# Side-chain replacements in a minibinder against a Xanthomonadales ester cyclase

Target, an ester cyclase from Xanthomonadales: MNADTLIKSYIEAWETRNFALFGEIFAPSVTYWDPLVGEPITLGAMGEYVGQLLGAFPDLRFDVSFTRTGPDFGTFEWIMRGTNRGESPFHLPTHKVLALPGIDLIRVADGKIQSVKAYFDLKDYAEQLGLSSVQAPETAGVATAATA

Starting binder: MSEKYLKTLKEMKALVKAFEKGEISKKEVKEKIIEKVQESGDVELLIPAAKLFKLIDKIEKEKKKKQ

This is the structural model for those sequences.
Amino acid sequence: MNADTLIKSYIEAWETRNFALFGEIFAPSVTYWDPLVGEPITLGAMGEYVGQLLGAFPDLRFDVSFTRTGPDFGTFEWIMRGTNRGESPFHLPTHKVLALPGIDLIRVADGKIQSVKAYFDLKDYAEQLGLSSVQAPETAGVATAATA
Amino acid sequence: MSEKYLKTLKEMKALVKAFEKGEISKKEVKEKIIEKVQESGDVELLIPAAKLFKLIDKIEKEKKKKQ
Repeated sequence: MNADTLIKSYIEAWETRNFALFGEIFAPSVTYWDPLVGEPITLGAMGEYVGQLLGAFPDLRFDVSFTRTGPDFGTFEWIMRGTNRGESPFHLPTHKVLALPGIDLIRVADGKIQSVKAYFDLKDYAEQLGLSSVQAPETAGVATAATA
Repeated sequence: MSEKYLKTLKEMKALVKAFEKGEISKKEVKEKIIEKVQESGDVELLIPAAKLFKLIDKIEKEKKKKQ
């Protein structure tokens, strides 16, 4: 019911692929947004998205370093870690290691999460995975021209 | 939305058409789409890339149903 317990269950659902937890912690009208989805998505689409990201990063985990909560909100800093071994909804596998810092803001009412906004630097995401215009060549056999 | 963004998006959509016609493979079209994102320097093109990836998968699934 409180935001602290909701945050713990939310992180657990991501890390353990326990999508039944979403039905327990989310309001039916919940929305989720992050820079990659572009528009808020609904509960059913969230389950699909989480599954796709866990397929892309089979070793996905979150290091939560700071949590602050009130009666109707929570926020927490995280580092999302994993190796991009599978296809994501946004790109082919890059086989690069991701350590992406970010922060979530959640809104809570009636003991349920009403919205999730995950903020991270999309450029940082793309750079770590070699998807930006200033990337080195492929990870295997990287040419010395990419050393700086 | 910049002119370069829109031009790149048009090129990405044209790649899906080439895939639909059988001119390139599923893996090739996805690789070429990401190359377009990289060449553009606009990481926000990853968002429409996801929509095109879904469309590519749908086209492939429909081909399998017809075999």

All structures and outcomes below were computed, and none rests on a binding measurement.

## Variant 1: I34M

The first replacement was I34M, in helix 2 of the binder, where the isoleucine rested against target H91. The prediction was that, were the binder to take on methionine here, it would lose affinity. No reliable pose emerged, so the new contacts were unknown. A flexible, unbranched chain may have fitted the histidine's loop less well than compact isoleucine. The starting design remained the incumbent, the best design so far.

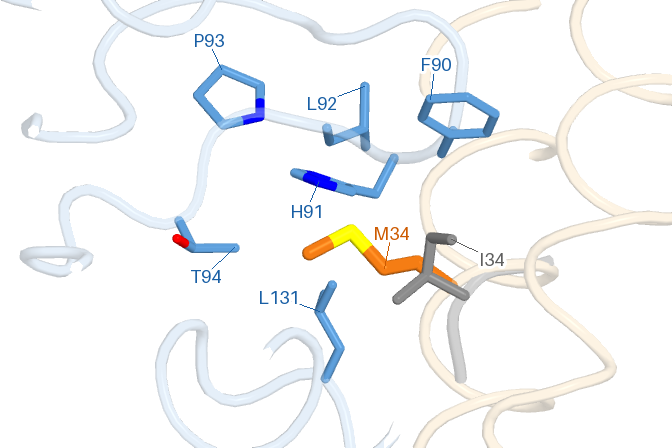
I34M near target F90, H91 and L92, with the old side chain in gray, the new one in orange and target residues in blue. Here and below, any dashes link polar atoms that lie close in one sampled model; only those that persist from model to model count as bonds in the text.

## Variant 2: Q38S

Q38S altered a helix 2 glutamine that hydrogen-bonded to the backbone of target G130 and lay against L131. Should the binder carry this serine, its affinity was expected to fall sharply. The complex could not be modelled with confidence. Serine can form hydrogen bonds, but it was probably too short to reach G130 or cover L131.

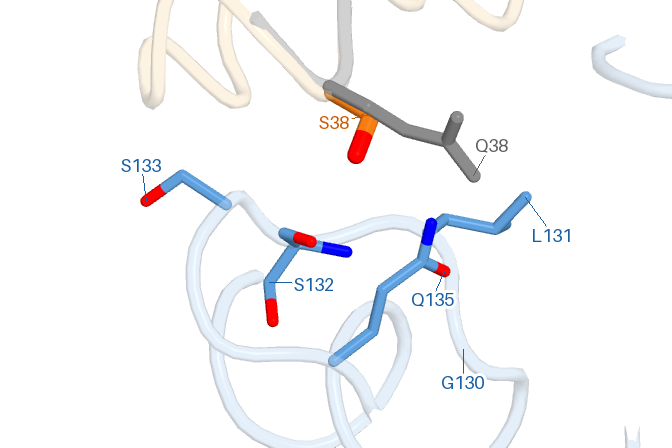
Q38S laid onto the incumbent's pose, beside target G130, L131 and S132.

## Variant 3: Q38M and A50D

This variant paired Q38M, at the contact with target G130 and L131, with A50D in helix 3, where alanine sat against target F90. By prediction, the pair probably impaired binding severely. The binder's placement was uncertain, and either replacement could have been responsible: methionine lacks a side-chain hydrogen-bond donor, while aspartate would bring a charge up to an aromatic ring.

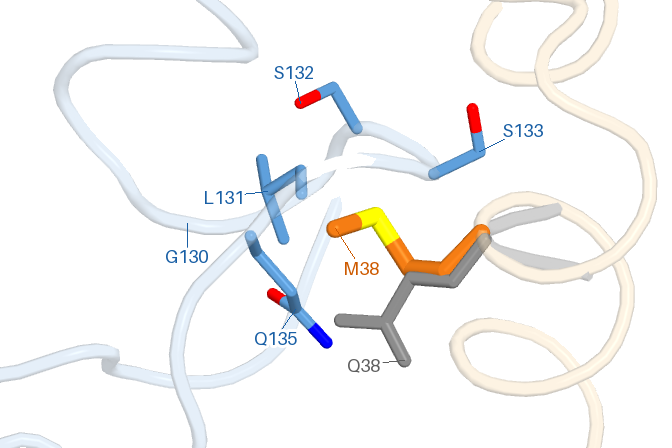
Q38M laid onto the incumbent's pose, near target G130, L131 and S132.

## Variant 4: Q38N and A49Q

Q38N shortened the side chain that reached target G130 and L131, and A49Q enlarged a helix 3 residue that only grazed target F90. With both in the binder, the predicted result was a large loss of binding. No dependable structure was obtained. Asparagine retains glutamine's amide but may have held it too far from G130, although the two replacements could not be separated here.

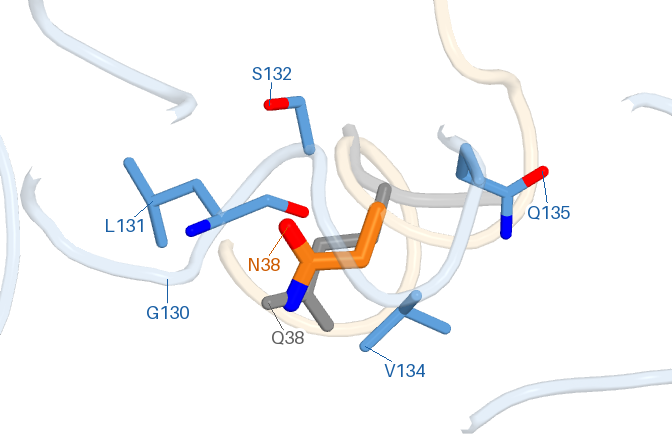
Q38N with target G130, L131, S132 and V134.

## Variant 5: I47P

I47P replaced a helix 3 isoleucine that lay across target loop residues L36 and G38. Affinity was computed to fall should the binder carry the proline. The pose was too uncertain to interpret. Proline offers less hydrophobic surface and lacks the backbone NH used in helical hydrogen bonding, so it may have disturbed both the contact and the helix.

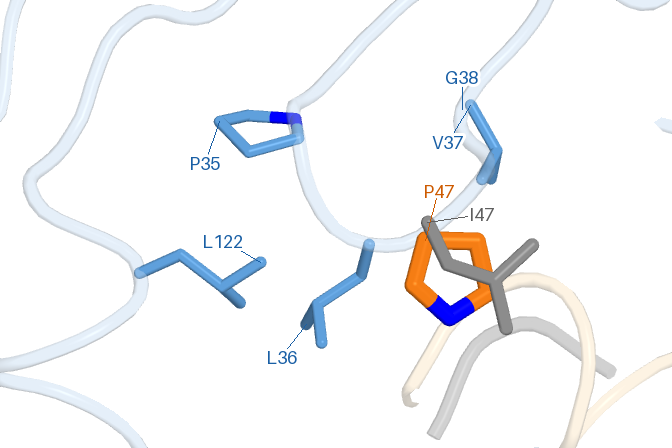
I47P facing target L36, V37 and G38.

## Variant 6: Q38R and E44T

Q38R lengthened the residue that contacted target G130 and L131 and made it positive, while E44T removed a negative charge from a helix 3 position that brushed target L122. Together they probably improved binding, according to the prediction. R38 kept the hydrogen bond to G130 and the packing on L131, and also reached target S132. T44 stayed at the margin of L122. Arginine's reach offered a plausible explanation, but neither replacement was tested alone. This variant became the incumbent, and both replacements were carried forward.

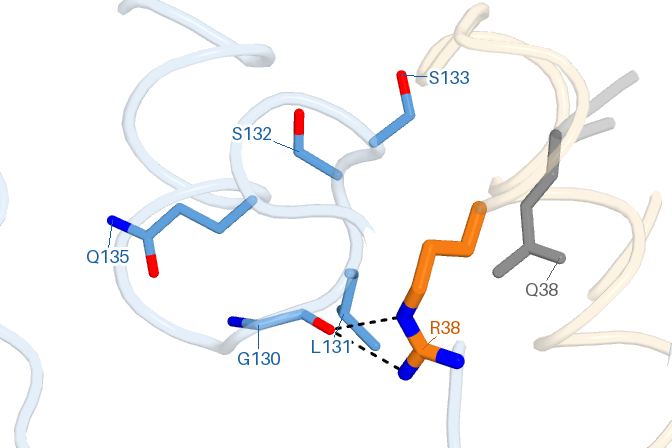
Q38R alongside target G130, L131, S132 and S133.

## Variant 7: V43I and A50I

V43I and A50I added bulk at two points on helix 3. The valine had been seated against target helix residues L122, K123 and A126, and the alanine against target F90. Were the binder to take on both isoleucines, the predicted result would be a severe loss of binding. The variant had no trustworthy pose. One or both sites may have lacked room for a larger side chain, even a hydrophobic one.

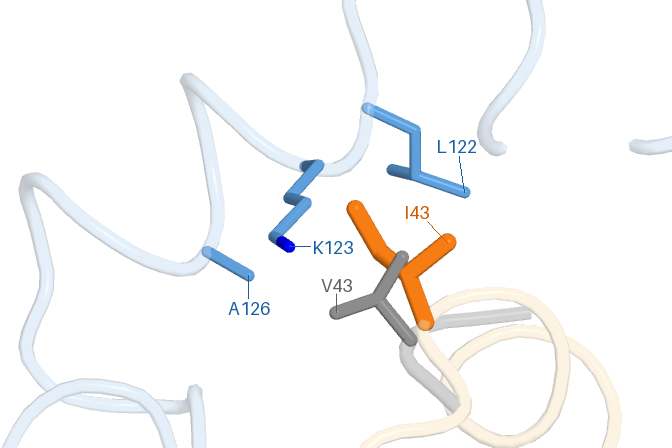
V43I laid onto the incumbent's pose, with target L122, K123 and A126.

## Variant 8: I34M alongside R38 and T44

I34M was now made in the incumbent bearing R38 and T44, where I34 still rested on target H91. Should this binder carry the methionine, its affinity was expected to fall. M34 touched both H91 and L92 of the target, but binder I47 lost its packing on target L36. The longer side chain may have shifted the binder, gaining a local contact at the expense of a distant one. I34 was retained.

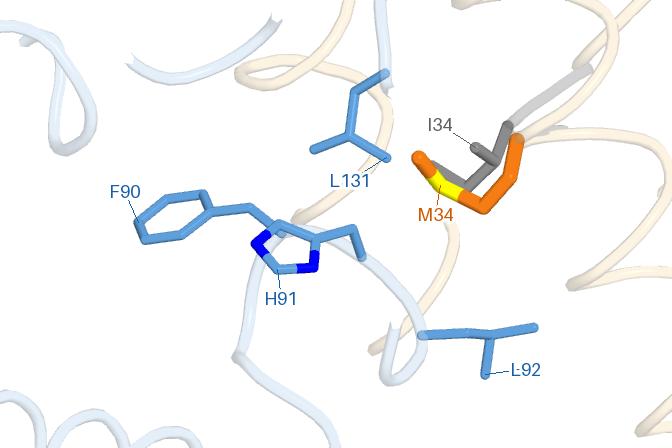
I34M among target F90, H91, L92 and L131.

## Variant 9: K30R

K30R changed a helix 2 lysine that formed a salt bridge with target E87 and packed against E87 and L92. In the prediction, arginine probably impaired binding greatly. No convincing arrangement of the complex was found. Because the charge was preserved, the inference was that shape also mattered: the broad guanidinium group may not have fitted where lysine's slender tip did.

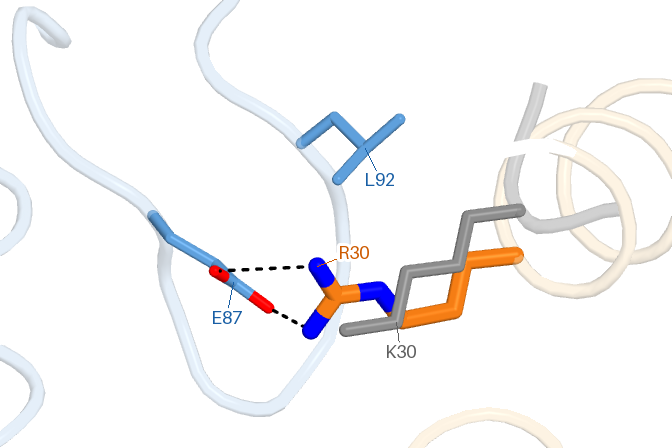
K30R next to target E87 and L92.

## Variant 10: K30M

K30M placed a neutral chain of similar shape at the same contact with target E87 and L92. With methionine in the binder, the computed result was a large loss of binding. The pose was again unresolved. Methionine could supply packing but no salt bridge, so the two variants together suggested that this site depended on both the charge and the shape of lysine.

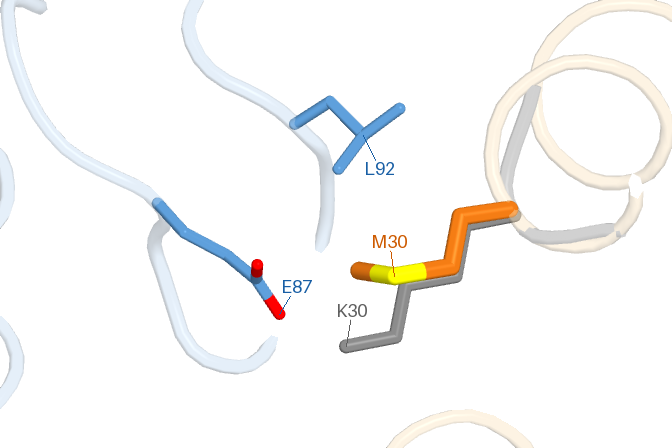
K30M laid onto the incumbent's pose, next to target E87 and L92.

## Variant 11: F53T

F53T put a small polar residue in place of the helix 3 phenylalanine that leaned on target H91 and L92. Affinity was predicted to drop steeply should the binder carry it. The new contacts could not be assigned reliably. Threonine probably left uncovered much of the loop surface that the ring had buried.

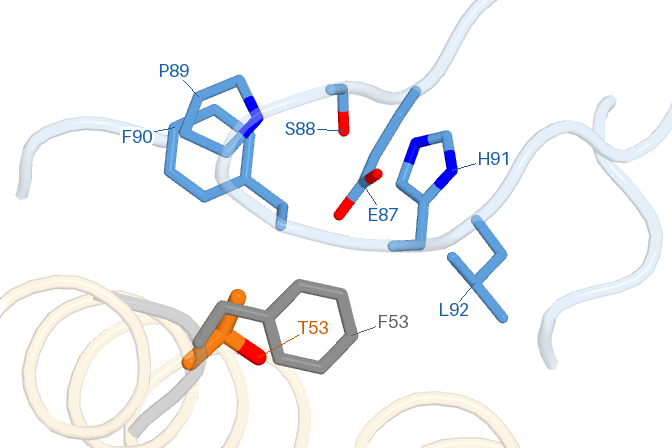
F53T at the target loop running from E87 to L92.

## Variant 12: F53D

F53D exchanged the same ring, with its contacts to target H91 and L92, for a carboxylate. It probably impaired binding severely, as judged by prediction. The binder was not placed with any certainty. Loss of the large hydrophobic surface could account for both results at this position, and aspartate may additionally have been repelled by nearby target E87.

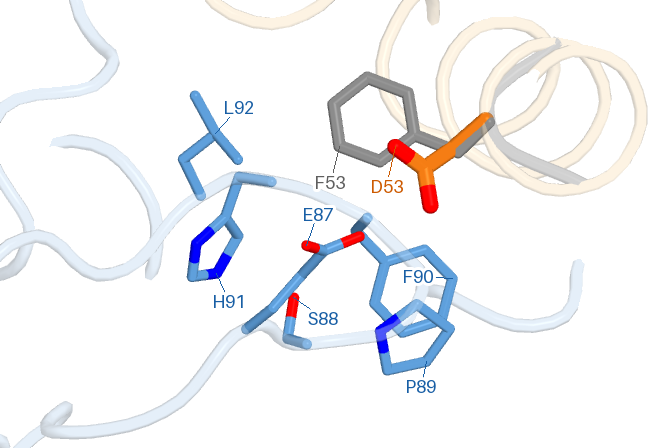
F53D laid onto the incumbent's pose, at the target loop from E87 to L92.

## Variant 13: R38N

R38N substituted a short amide for the arginine that hydrogen-bonded to target G130 and packed against L131 and S132. Were the binder to take on asparagine, a large loss of binding was the predicted result. No credible pose was produced. Made alone this time, asparagine resembled serine in its effect, supporting the inference that a donor here needed a long side chain to reach the target backbone.

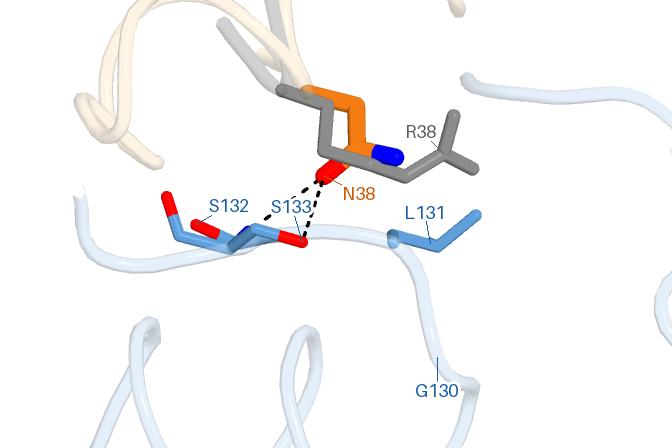
R38N beside target G130, L131, S132 and S133.

## Variant 14: A50E

A50E introduced a longer, charged side chain where the alanine's methyl group met target F90. Should the binder carry glutamate there, its affinity was expected to fall sharply. The modelled complex was unreliable. Aspartate, isoleucine and glutamate had all appeared at this position in poorly scoring variants, which was consistent with a shortage of space, although only glutamate was tested alone.

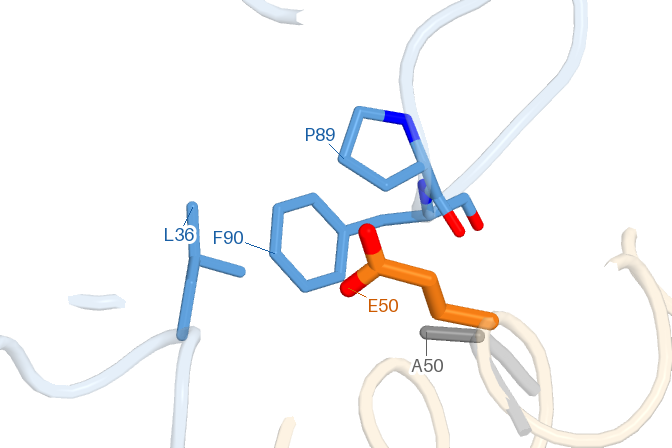
A50E laid onto the incumbent's pose, near target L36, P89 and F90.

## Variant 15: A50G

A50G removed the methyl group that pressed on target F90. The prediction indicated that this probably improved binding. G50 made only glancing contact with target P89 and F90, so added packing at this residue did not explain the gain. Although glycine usually destabilizes a helix, it may have let the target loop settle closer, in keeping with the results for larger residues. The variant became the incumbent, carrying R38, T44 and G50.

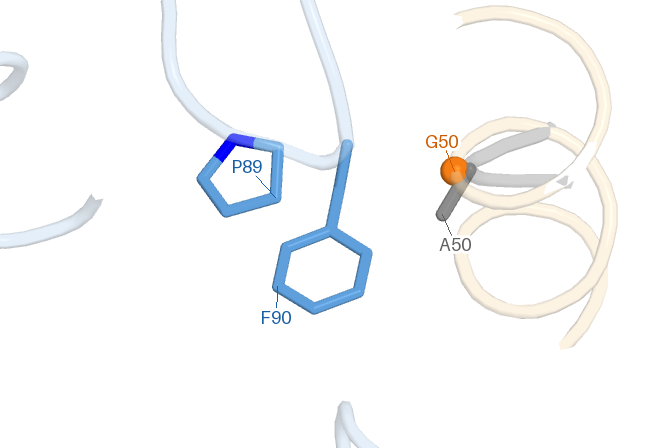
A50G opposite target P89 and F90.

## Variant 16: R38K

R38K exchanged one long, positive side chain for another. In the incumbent, the arginine hydrogen-bonded to the backbone of target G130 and lay against L131. Were the binder to take on lysine, the predicted result would be an improvement in binding. K38 preserved both interactions and also packed against target S133 and V134. Its narrower end may have allowed more of this loop to lie along it while still delivering a donor to G130. K38 joined T44 and G50 in the new incumbent.

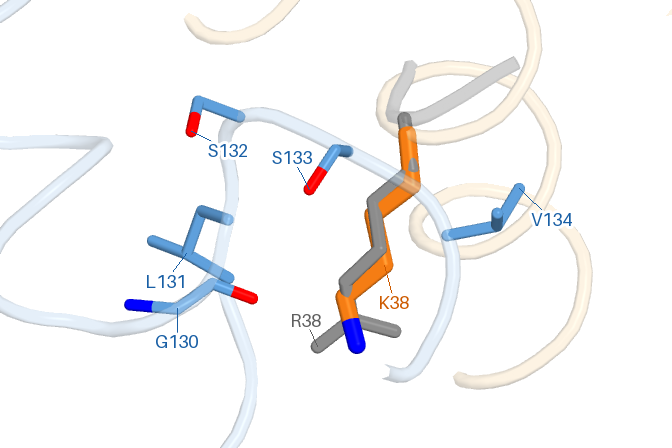
R38K with the target stretch from G130 to V134.

## Variant 17: A49V

A49V enlarged the helix 3 alanine at the edge of target F90. Should the binder carry valine, its affinity was predicted to hold roughly steady. V49 packed against F90, and binder I47 gained contact with target L122. However, binder L46 lost target Y125, and binder F53 lost target E87 and L92. The gains and losses apparently offset each other, and the incumbent kept A49.

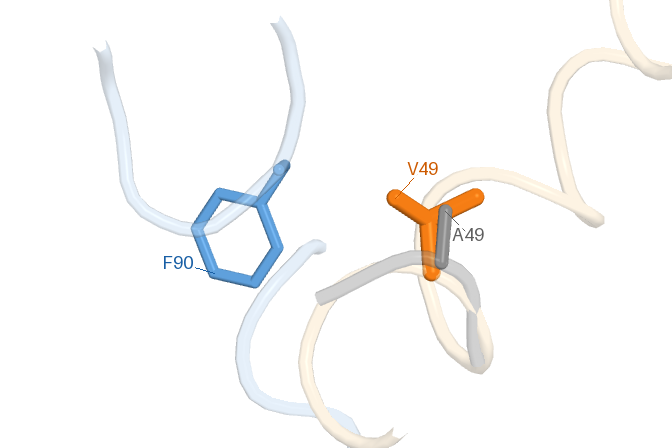
A49V beside target F90.

## Variant 18: K38H and L46V

K38H replaced the lysine that hydrogen-bonded to target G130 and contacted L131, S133 and V134. L46V shortened a helix 3 leucine nestled against target L36, Y125 and L131. By prediction, the combination probably impaired binding greatly. It yielded no well-defined pose. Histidine may have lacked the reach for G130, and valine may have left a hydrophobic pocket underfilled, but their effects could not be distinguished. Neither was kept.

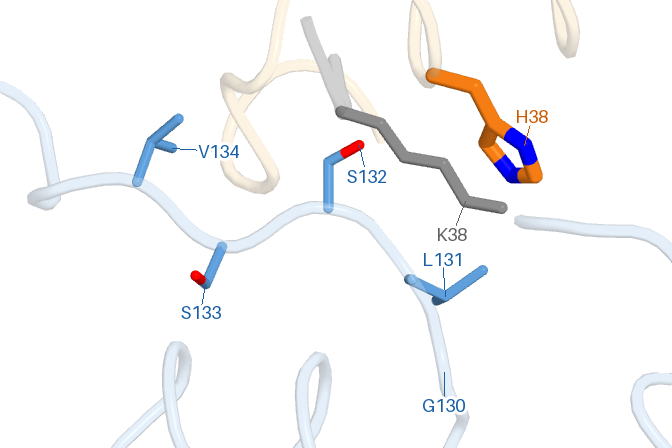
K38H near the target stretch from G130 to V134.

## The final design

The best design overall was variant 16, which differed from the start by Q38K, E44T and A50G. It was predicted to bind far better than the starting design, and its interface was modelled with confidence.

Final binder: MSEKYLKTLKEMKALVKAFEKGEISKKEVKEKIIEKVKESGDVTLLIPAGKLFKLIDKIEKEKKKKQ

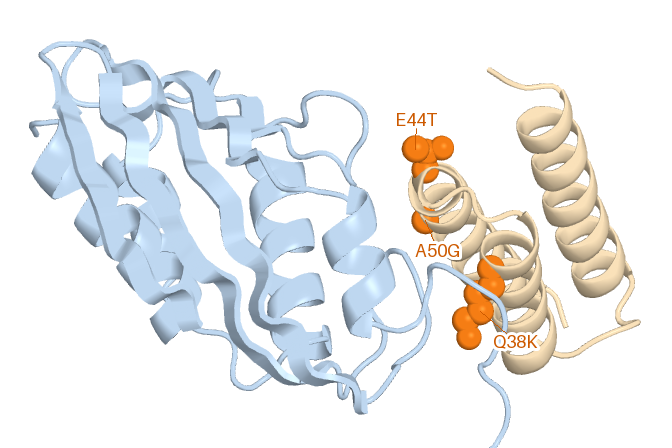
The final complex, with the target in pale blue, the binder in pale orange and the side chains that differ from the start as orange spheres.

## What the predictions favored for this target

On binder helix 2, the predictions favored a long side chain ending in a hydrogen-bond donor at position 38, able to reach the backbone of target G130 and lie along L131. Lysine served best. Position 30 also called for lysine, paired with target E87, in preference to arginine or methionine. At position 34, isoleucine suited target H91 better than methionine did.

On binder helix 3, the favored surface was hydrophobic and closely fitted. V43 met target L122, K123, A126 and S132; L46 met target L36, Y125 and L131; and I47 met target L36 and G38. Valine at 43 and leucine at 46 were challenged only in paired replacements, so their size requirements remained tentative. Position 53 favored a large nonpolar residue, with phenylalanine covering target E87, F90, H91 and L92. Position 50, opposite target P89 and F90, did best with no side chain at all. Position 49 tolerated alanine or valine, and the contribution of T44 was never isolated.

The predictions argued against short side chains at binder position 38, bulk or negative charge at 50, proline at 47 and small polar residues at 53. They also gave no reward to a new local contact when packing was lost elsewhere in the interface.